# A nanobody against the Spo0A C-terminal domain

One helical glutamate on the target, a sporulation initiation factor Spo0A C-terminal domain-containing protein, met three side chains of the starting nanobody: an arginine, an isoleucine and a leucine. Two more acidic residues lay beside it, and a stretch of aromatic side chains extended the site. Nothing here was measured; every structure and outcome is a prediction.

Target sequence: MPLKDIILLIQSVSGHPCHKSYYHLALAVYYCCDFQIYHGFCLDRQIYPLISDETELPVKSISRSISRAVCDCWDYGNRKKLDQIASRHLTEKPTPKEFIVYLCSYLMGFSADLMI

Starting nanobody: QVQLVETGGGLVQPGGSLRLSCTASGFTTPITIMRWVRQAPGKGLEWLSGIKVDGSRKTYADSVKGRFTISRDNAKNTLYLQMNSLQPDDTAVYFCAATVNESDSDDPYENLRVYWGQGTQVTVSS

The two are predicted to dock like this:
């Protein structure tokens, strides 16, 4: 999955585009799509270290950055588009793991219900 | 056209050593970072080590620090992983990865792309 397609999808749901946090989120989705992530995976041990090595930022900083991107999408973004991406009506803010899985599933054409 | 080919895997006894190689070919855009990642049976991917192409920065996961050494031969476009003091928990498929920046003049975002090899099996067993 090309990184630019992931960025465009994130922009379609984001409240404040062109934030560095959205680049970190896009990388997380990129690796998740490439690795065909299954249930039981751990973002902190499996995905965030790859981003940390590439960006030279600590894993905790990457985790915090992605959490901010999720919050921005929820608080200021397109909720109708987010529900479409999730293939359900969301009543509460998704966790970073849930959001990454929703984005990856949407891009791959799968239901997120089967991956969460 | 783009290829990453890992070699050097095999069966080794506990405490033994192996040297993995990854040869990159067909890249028209300069590689910026190369990495080693492994996947043990029934487990997820684990990042192990990364190197900037100029050799200025090497990074290691805590699980392999002091036992594994990453290096690169720029003339041969080949990445290496020297693995010492191998234990059964090191049994996995080992993948090479290369990151390029495929910037496009019309793209408002940085075009980062990661290429993966098909992996080489390392088995540590008595």
């Amino acid at each position: 999955m090309p990184l630019k397609d992931i960025i465009l999808l994130i922009q379609s749901v984001s409240g404040h585009p062109c934030h560095k946090s959205y680049y970190h989120l896009a990388l997380a989705v990129y690796y998740c799509c490439d690795f065909q992530i299954y249930h039981g995976f751990c973002l902190d041990r499996q995905i965030y270290p790859l981003i940390s090595d590439e960006t030279e930022l600590p894993v905790k900083s990457i985790s915090r950055s992605i959490s901010r991107a999720v919050c921005d999408c929820w608080d200021y973004g397109n909720r109708k588009k987010l529900d479409q991406i999730a293939s359900r009506h969301l009543t509460e803010k998704p966790t970073p793991k849930e959001f990454i899985v929703y984005l990856c599933s949407y891009l791959m054409g799968f239901s997120a219900d089967l991956m969460i | 056209q783009v290829q990453l080919v890992e070699t050097g895997g095999g069966l080794v006894q506990p405490g033994g050593s192996l040297r993995l190689s990854c040869t990159a070919s067909g890249f028209t855009t300069p590689i910026t970072i190369m990495r080693w990642v492994r996947q043990a049976p029934g487990k997820g991917l684990e990042w192990l080590s990364g190197i900037k192409v100029d050799g200025s920065r090497k990074t290691y996961a805590d699980s392999v620090k002091g036992r594994f050494t990453i290096s690169r031969d720029n003339a041969k476009n080949t990445l290496y992983l020297q693995m010492n003091s191998l234990q059964p928990d090191d049994t996995a498929v080992y993948f090479c990865a290369a990151t390029v920046n495929e910037s496009d003049s019309d793209d408002p975002y940085e075009n980062l792309r990661v290429y993966w090899g098909q992996g080489t099996q390392v088995t540590v067993s008595s």

Numbering runs sequentially along each chain and follows no antibody scheme. Each variant was made from, and compared with, the best design so far, called the reference.

## The acidic patch and the loops around it

The swap R57Y replaced a CDR2 arginine that lay against target E56. With tyrosine in place, the binder was predicted to underperform the reference. No reliable pose emerged, so the new contacts were unknown, but a flexible, positive side chain plausibly suited this acidic edge better than a neutral ring.

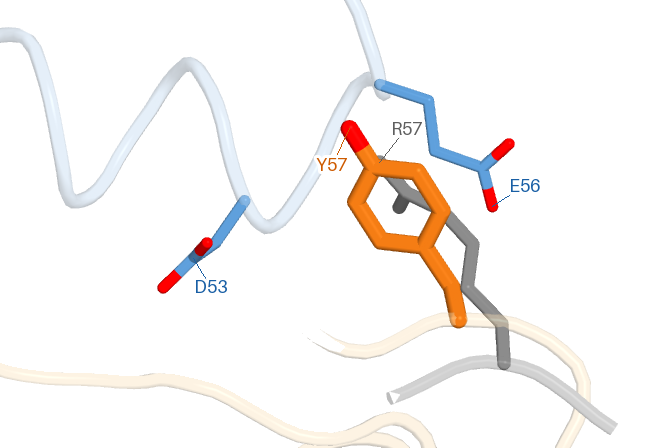
R57Y beside target D53 and E56, with the old side chain in gray, the new one in orange and target residues in blue. Here and below, any dashes link polar atoms that lie close in one sampled model; the text follows the consensus of the predictions, so the two can differ.

Next came R113I, at a CDR3 arginine that only grazed target Y30. Relative to the reference, predicted affinity was lowered. The variant could not be placed with confidence, and so faint an original contact did not explain the loss.

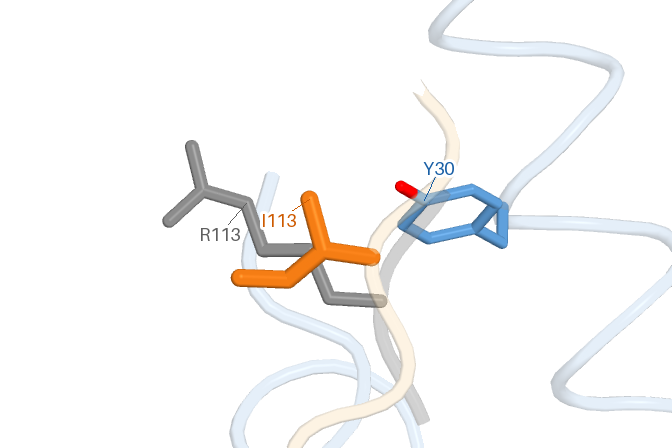
R113I shown with target Y30.

R35H changed the CDR1 arginine that formed salt bridges with target D53 and E54. In modelled binding, the variant was impaired. Its pose was uncertain, but histidine is shorter and mostly uncharged at neutral pH, so it probably could not engage both carboxylates.

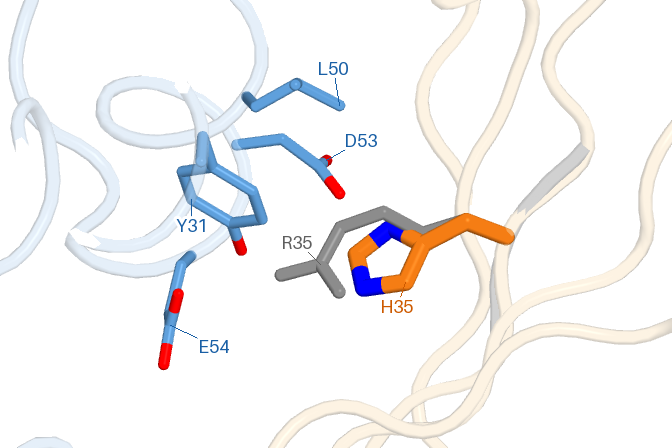
R35H laid onto the reference pose, with target Y31, L50, D53 and E54.

L112V shortened a CDR3 leucine that rested against target L3, L27 and E54. When binding was computed, the result was a loss relative to the reference. There was no dependable pose to inspect, though valine may have lacked the reach to cover the same surface.

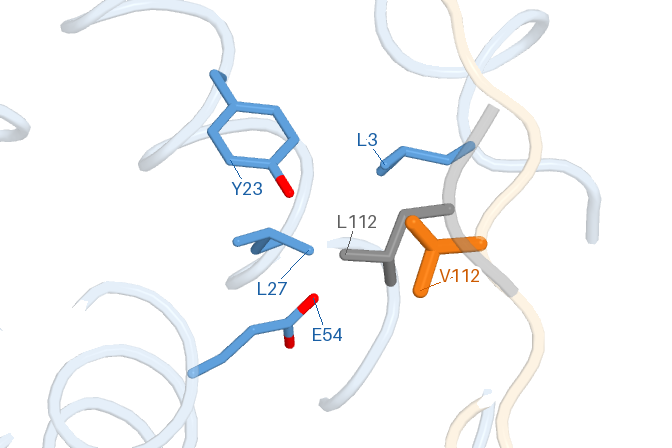
L112V among target L3, Y23, L27 and E54.

T59S removed a methyl group from a CDR2 threonine that hydrogen-bonded to target D53. The swap was expected to raise affinity, and this variant became the reference. Serine kept the hydrogen bond, so the contacts alone did not explain the gain. Perhaps the smaller residue positioned its hydroxyl more easily.

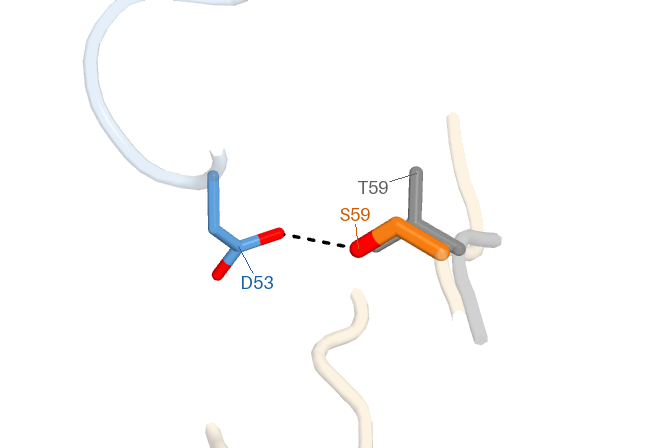
T59S next to target D53.

I33L moved the branch point of a CDR1 side chain that packed against target E54. With leucine in place, the binder was predicted to outperform the reference by a wide margin, and the swap was carried forward with T59S. L33 still touched E54, while binder R35 gained a hydrogen bond to the backbone of target L50. Leucine's shape may have helped by letting the nearby arginine settle more favorably.

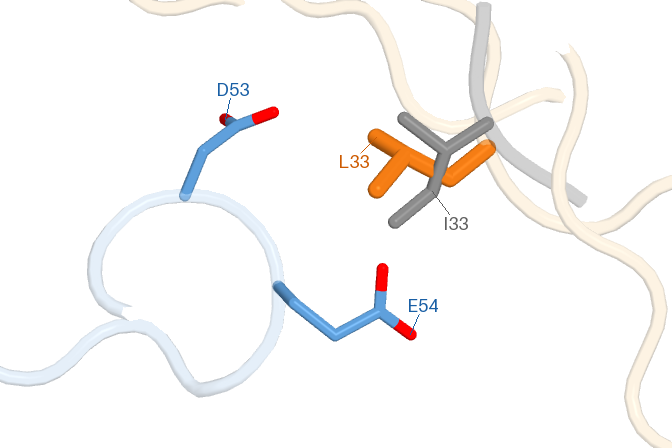
I33L beside target D53 and E54.

## CDR3 and the margins of the acidic patch

Y109L replaced a CDR3 tyrosine that lay against target H19 and Y23 and hydrogen-bonded to the H19 backbone. Predicted affinity fell below that of the reference. Leucine made none of those contacts and merely brushed target L3, suggesting that hydrophobic bulk could not stand in for a flat ring bearing a hydroxyl.

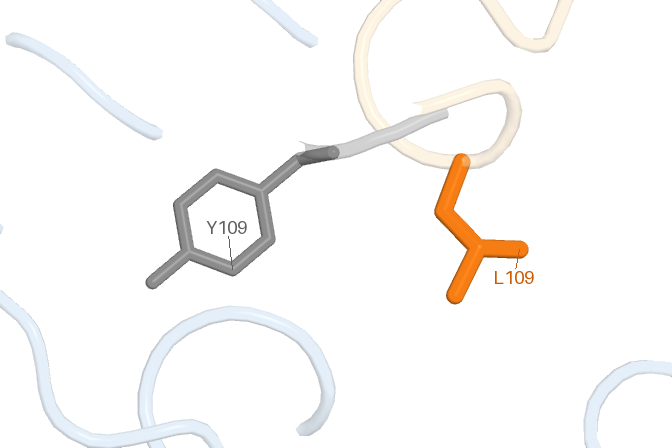
Y109L with the old binder laid onto the new pose, and no target residue near enough to draw.

T99K put a long, positive side chain in place of a CDR3 threonine that scarcely reached target E54. Modelled binding was severely impaired. Lysine did pack against E54 and form a salt bridge with it, and binder Y109 picked up target I7. However, binder L33 lost E54, and binder R35 lost both its hydrogen bond to target L50 and its packing against D53. The new charge pair apparently came at the expense of a better arrangement.

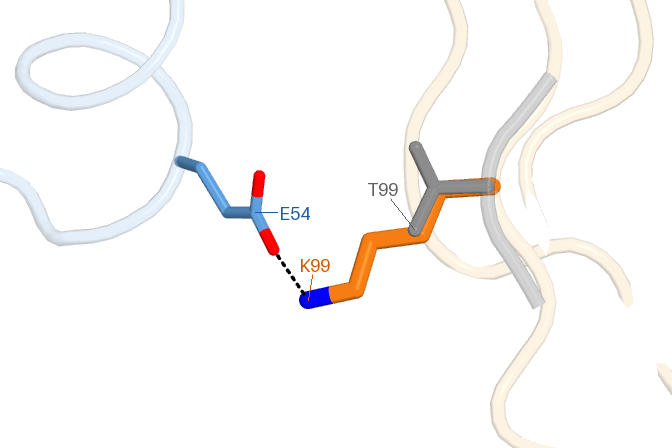
T99K shown with target E54.

G50H added a ring at a CDR2 glycine that was only just in contact with target D53. The computed result for binding was a large loss relative to the reference. No trustworthy pose was found. Since glycine has no side chain, one possibility is that there was too little room for histidine.

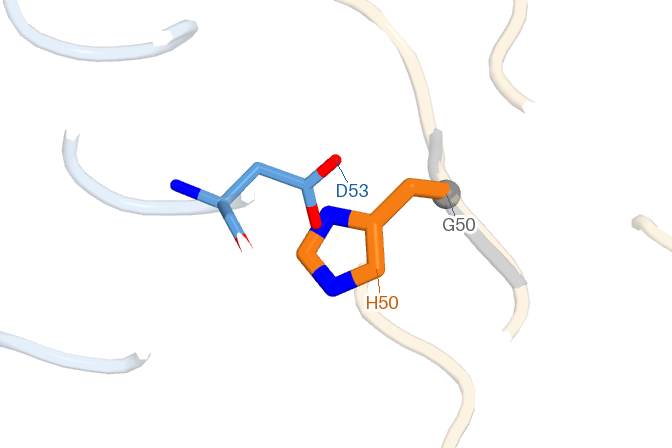
G50H laid onto the reference pose, near target D53.

E110P replaced a CDR3 glutamate that hydrogen-bonded through its backbone to target Y23 and held its negative charge close to target E54. The swap was expected to raise affinity, and it joined T59S and I33L in the reference. Proline kept the backbone bond and added packing against Y23, while binder D104 gained a salt bridge with target K4. Relief of charge repulsion, the new contacts and a stiffer loop could all have contributed.

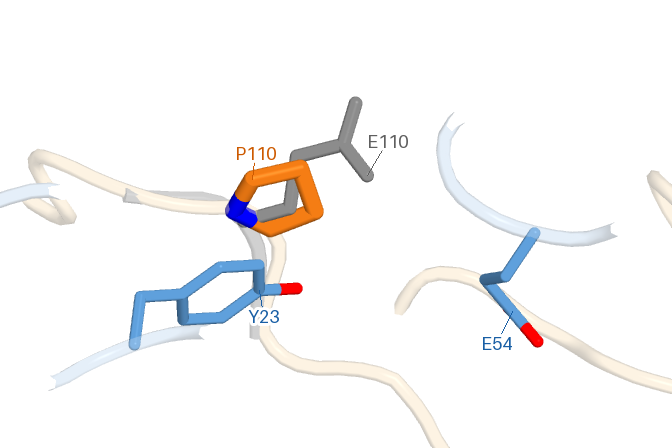
E110P with target Y23 and E54.

N111D gave a negative charge to a CDR3 position that leaned on target K4. With aspartate in place, the binder roughly matched the reference in predicted binding, and the swap was not kept. The packing against K4 persisted without a new salt bridge, suggesting that simply placing an opposite charge nearby added little.

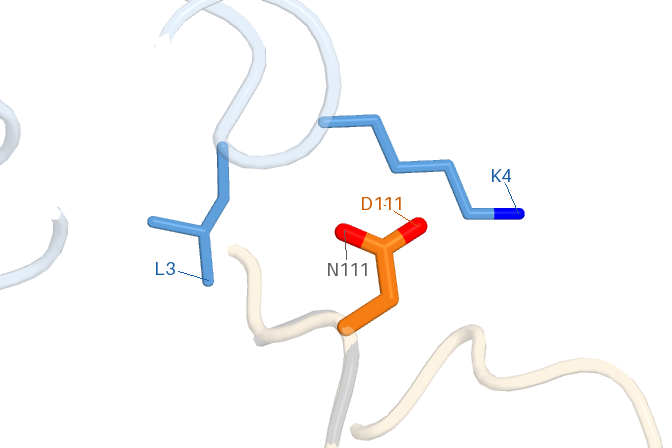
N111D beside target L3 and K4.

## Arginines facing the acidic and aromatic helices

R35P removed the CDR1 arginine, which by now formed salt bridges with target D53 and E54, packed against D53, and hydrogen-bonded to Y31 and the L50 backbone. Relative to the reference, predicted affinity was lowered. Proline made only glancing contact with D53. Elsewhere, binder L33 gained packing against D53, and binder R57 lost its hydrogen bond to that residue's backbone. Binder Y109 traded packing against target C18 and H19 for a hydrogen bond to the C18 backbone. These shifts apparently could not make up for the arginine's network.

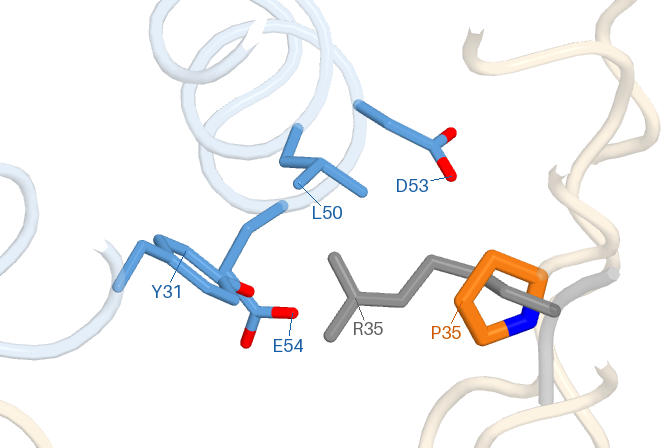
R35P among target Y31, L50, D53 and E54.

R113K kept the positive charge at the CDR3 position that skimmed target Y30. Modelled binding was essentially unchanged, and the reference kept its arginine. Lysine touched Y30 just as lightly. Taken with R113I, this suggested that the position favored a positive or flexible polar side chain, for reasons the contacts did not reveal.

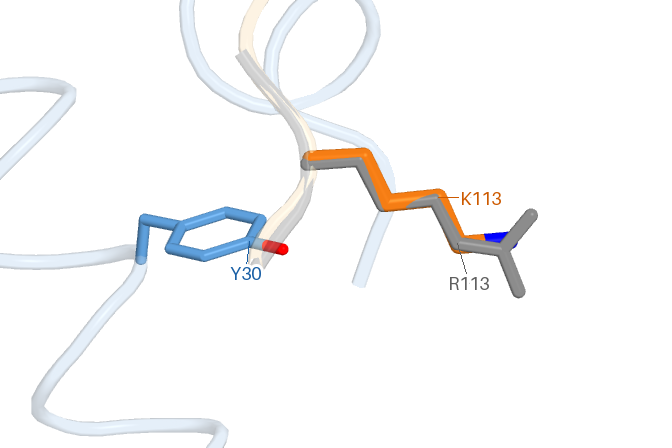
R113K next to target Y30.

R35G stripped away the whole side chain that linked CDR1 to target Y31, L50, D53 and E54. When binding was computed, the result was a heavy loss relative to the reference. The pose was unresolved, presumably because glycine offered nothing to replace the salt bridges and hydrogen bonds.

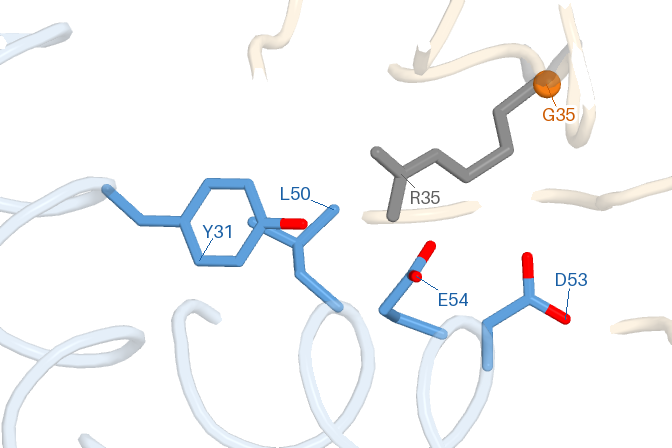
R35G shown with target Y31, L50, D53 and E54.

R35N put a neutral amide in place of the same arginine, the partner of target D53 and E54. The swap was expected to lower affinity sharply. No convincing pose emerged. Asparagine can form hydrogen bonds, but it probably lacked both the length and the charge that this spot called for.

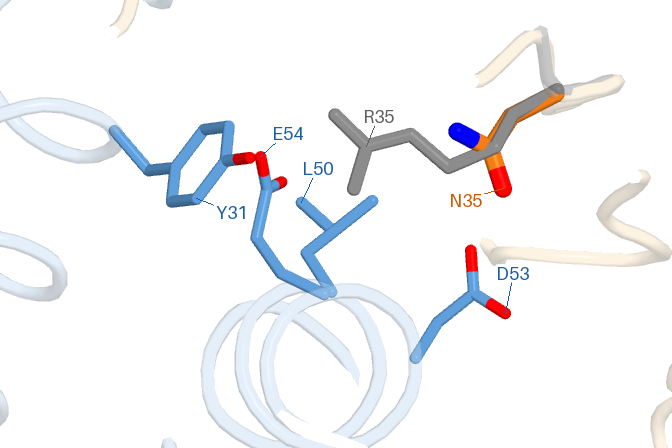
R35N laid onto the reference pose, with target Y31, L50, D53 and E54.

R35E reversed the charge that paired with target D53 and E54. With glutamate in place, the binder was predicted to fall far short of the reference. It could not be positioned reliably. Repulsion between carboxylates was plausible, but neutral glycine and asparagine also fared very poorly, so losing arginine may have been enough. The contacts did not explain why proline had cost less.

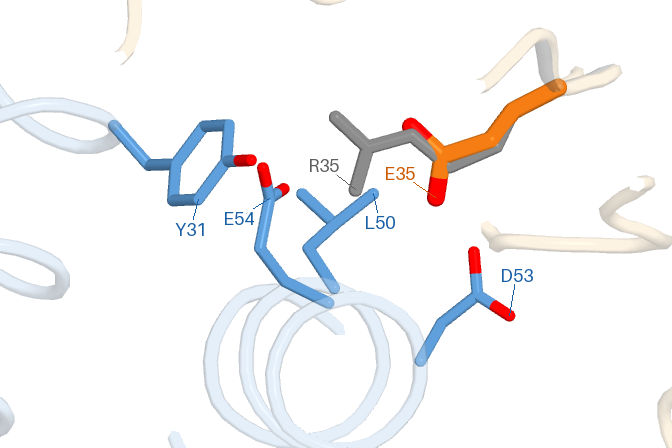
R35E laid onto the reference pose, with target Y31, L50, D53 and E54.

## The interface as a whole

The best design carried I33L, T59S and E110P. Its interface was modelled with confidence, and its predicted binding was far better than that of the start.

Final nanobody: QVQLVETGGGLVQPGGSLRLSCTASGFTTPITLMRWVRQAPGKGLEWLSGIKVDGSRKSYADSVKGRFTISRDNAKNTLYLQMNSLQPDDTAVYFCAATVNESDSDDPYPNLRVYWGQGTQVTVSS

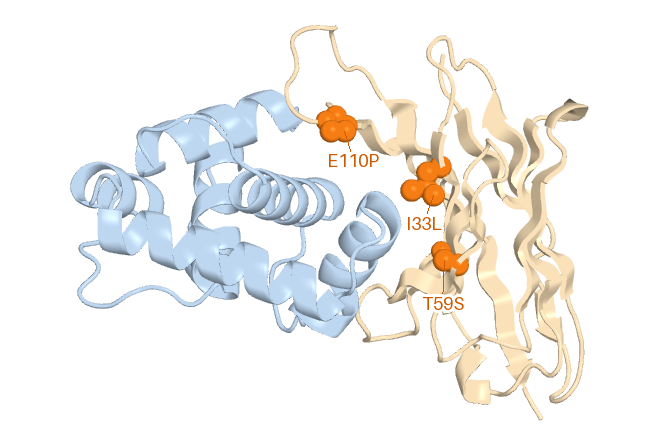
The final complex, with the target in pale blue, the binder in pale orange and the side chains changed by I33L, T59S and E110P as orange spheres.

The predictions favor a binder built around arginine at position 35, which reached target D53, E54, Y31 and L50 and outperformed every replacement tried. Around it they favor leucine at 33, a small hydroxyl at 59 and arginine at 57. In CDR3 they favor tyrosine at 109 and proline at 110 against target Y23, leucine at 112 against E54, and arginine or lysine at 113.

Other contacts were modelled but never tested by a swap. Binder L45, V114 and W116 covered the target's aromatic Y30, Y31 and F35, and binder W47 lay against target P49, L50 and D53. Salt bridges joined binder K52 to target E56, and binder D104 and D107 to target K4.

The predictions argue against a bulky residue at binder position 50, a shortened one at 112, and glutamate at 110, close to target E54. They also disfavor lysine at 99: even beside an acidic patch, an added positive charge is best avoided where it disturbs the contacts of binder L33 and R35.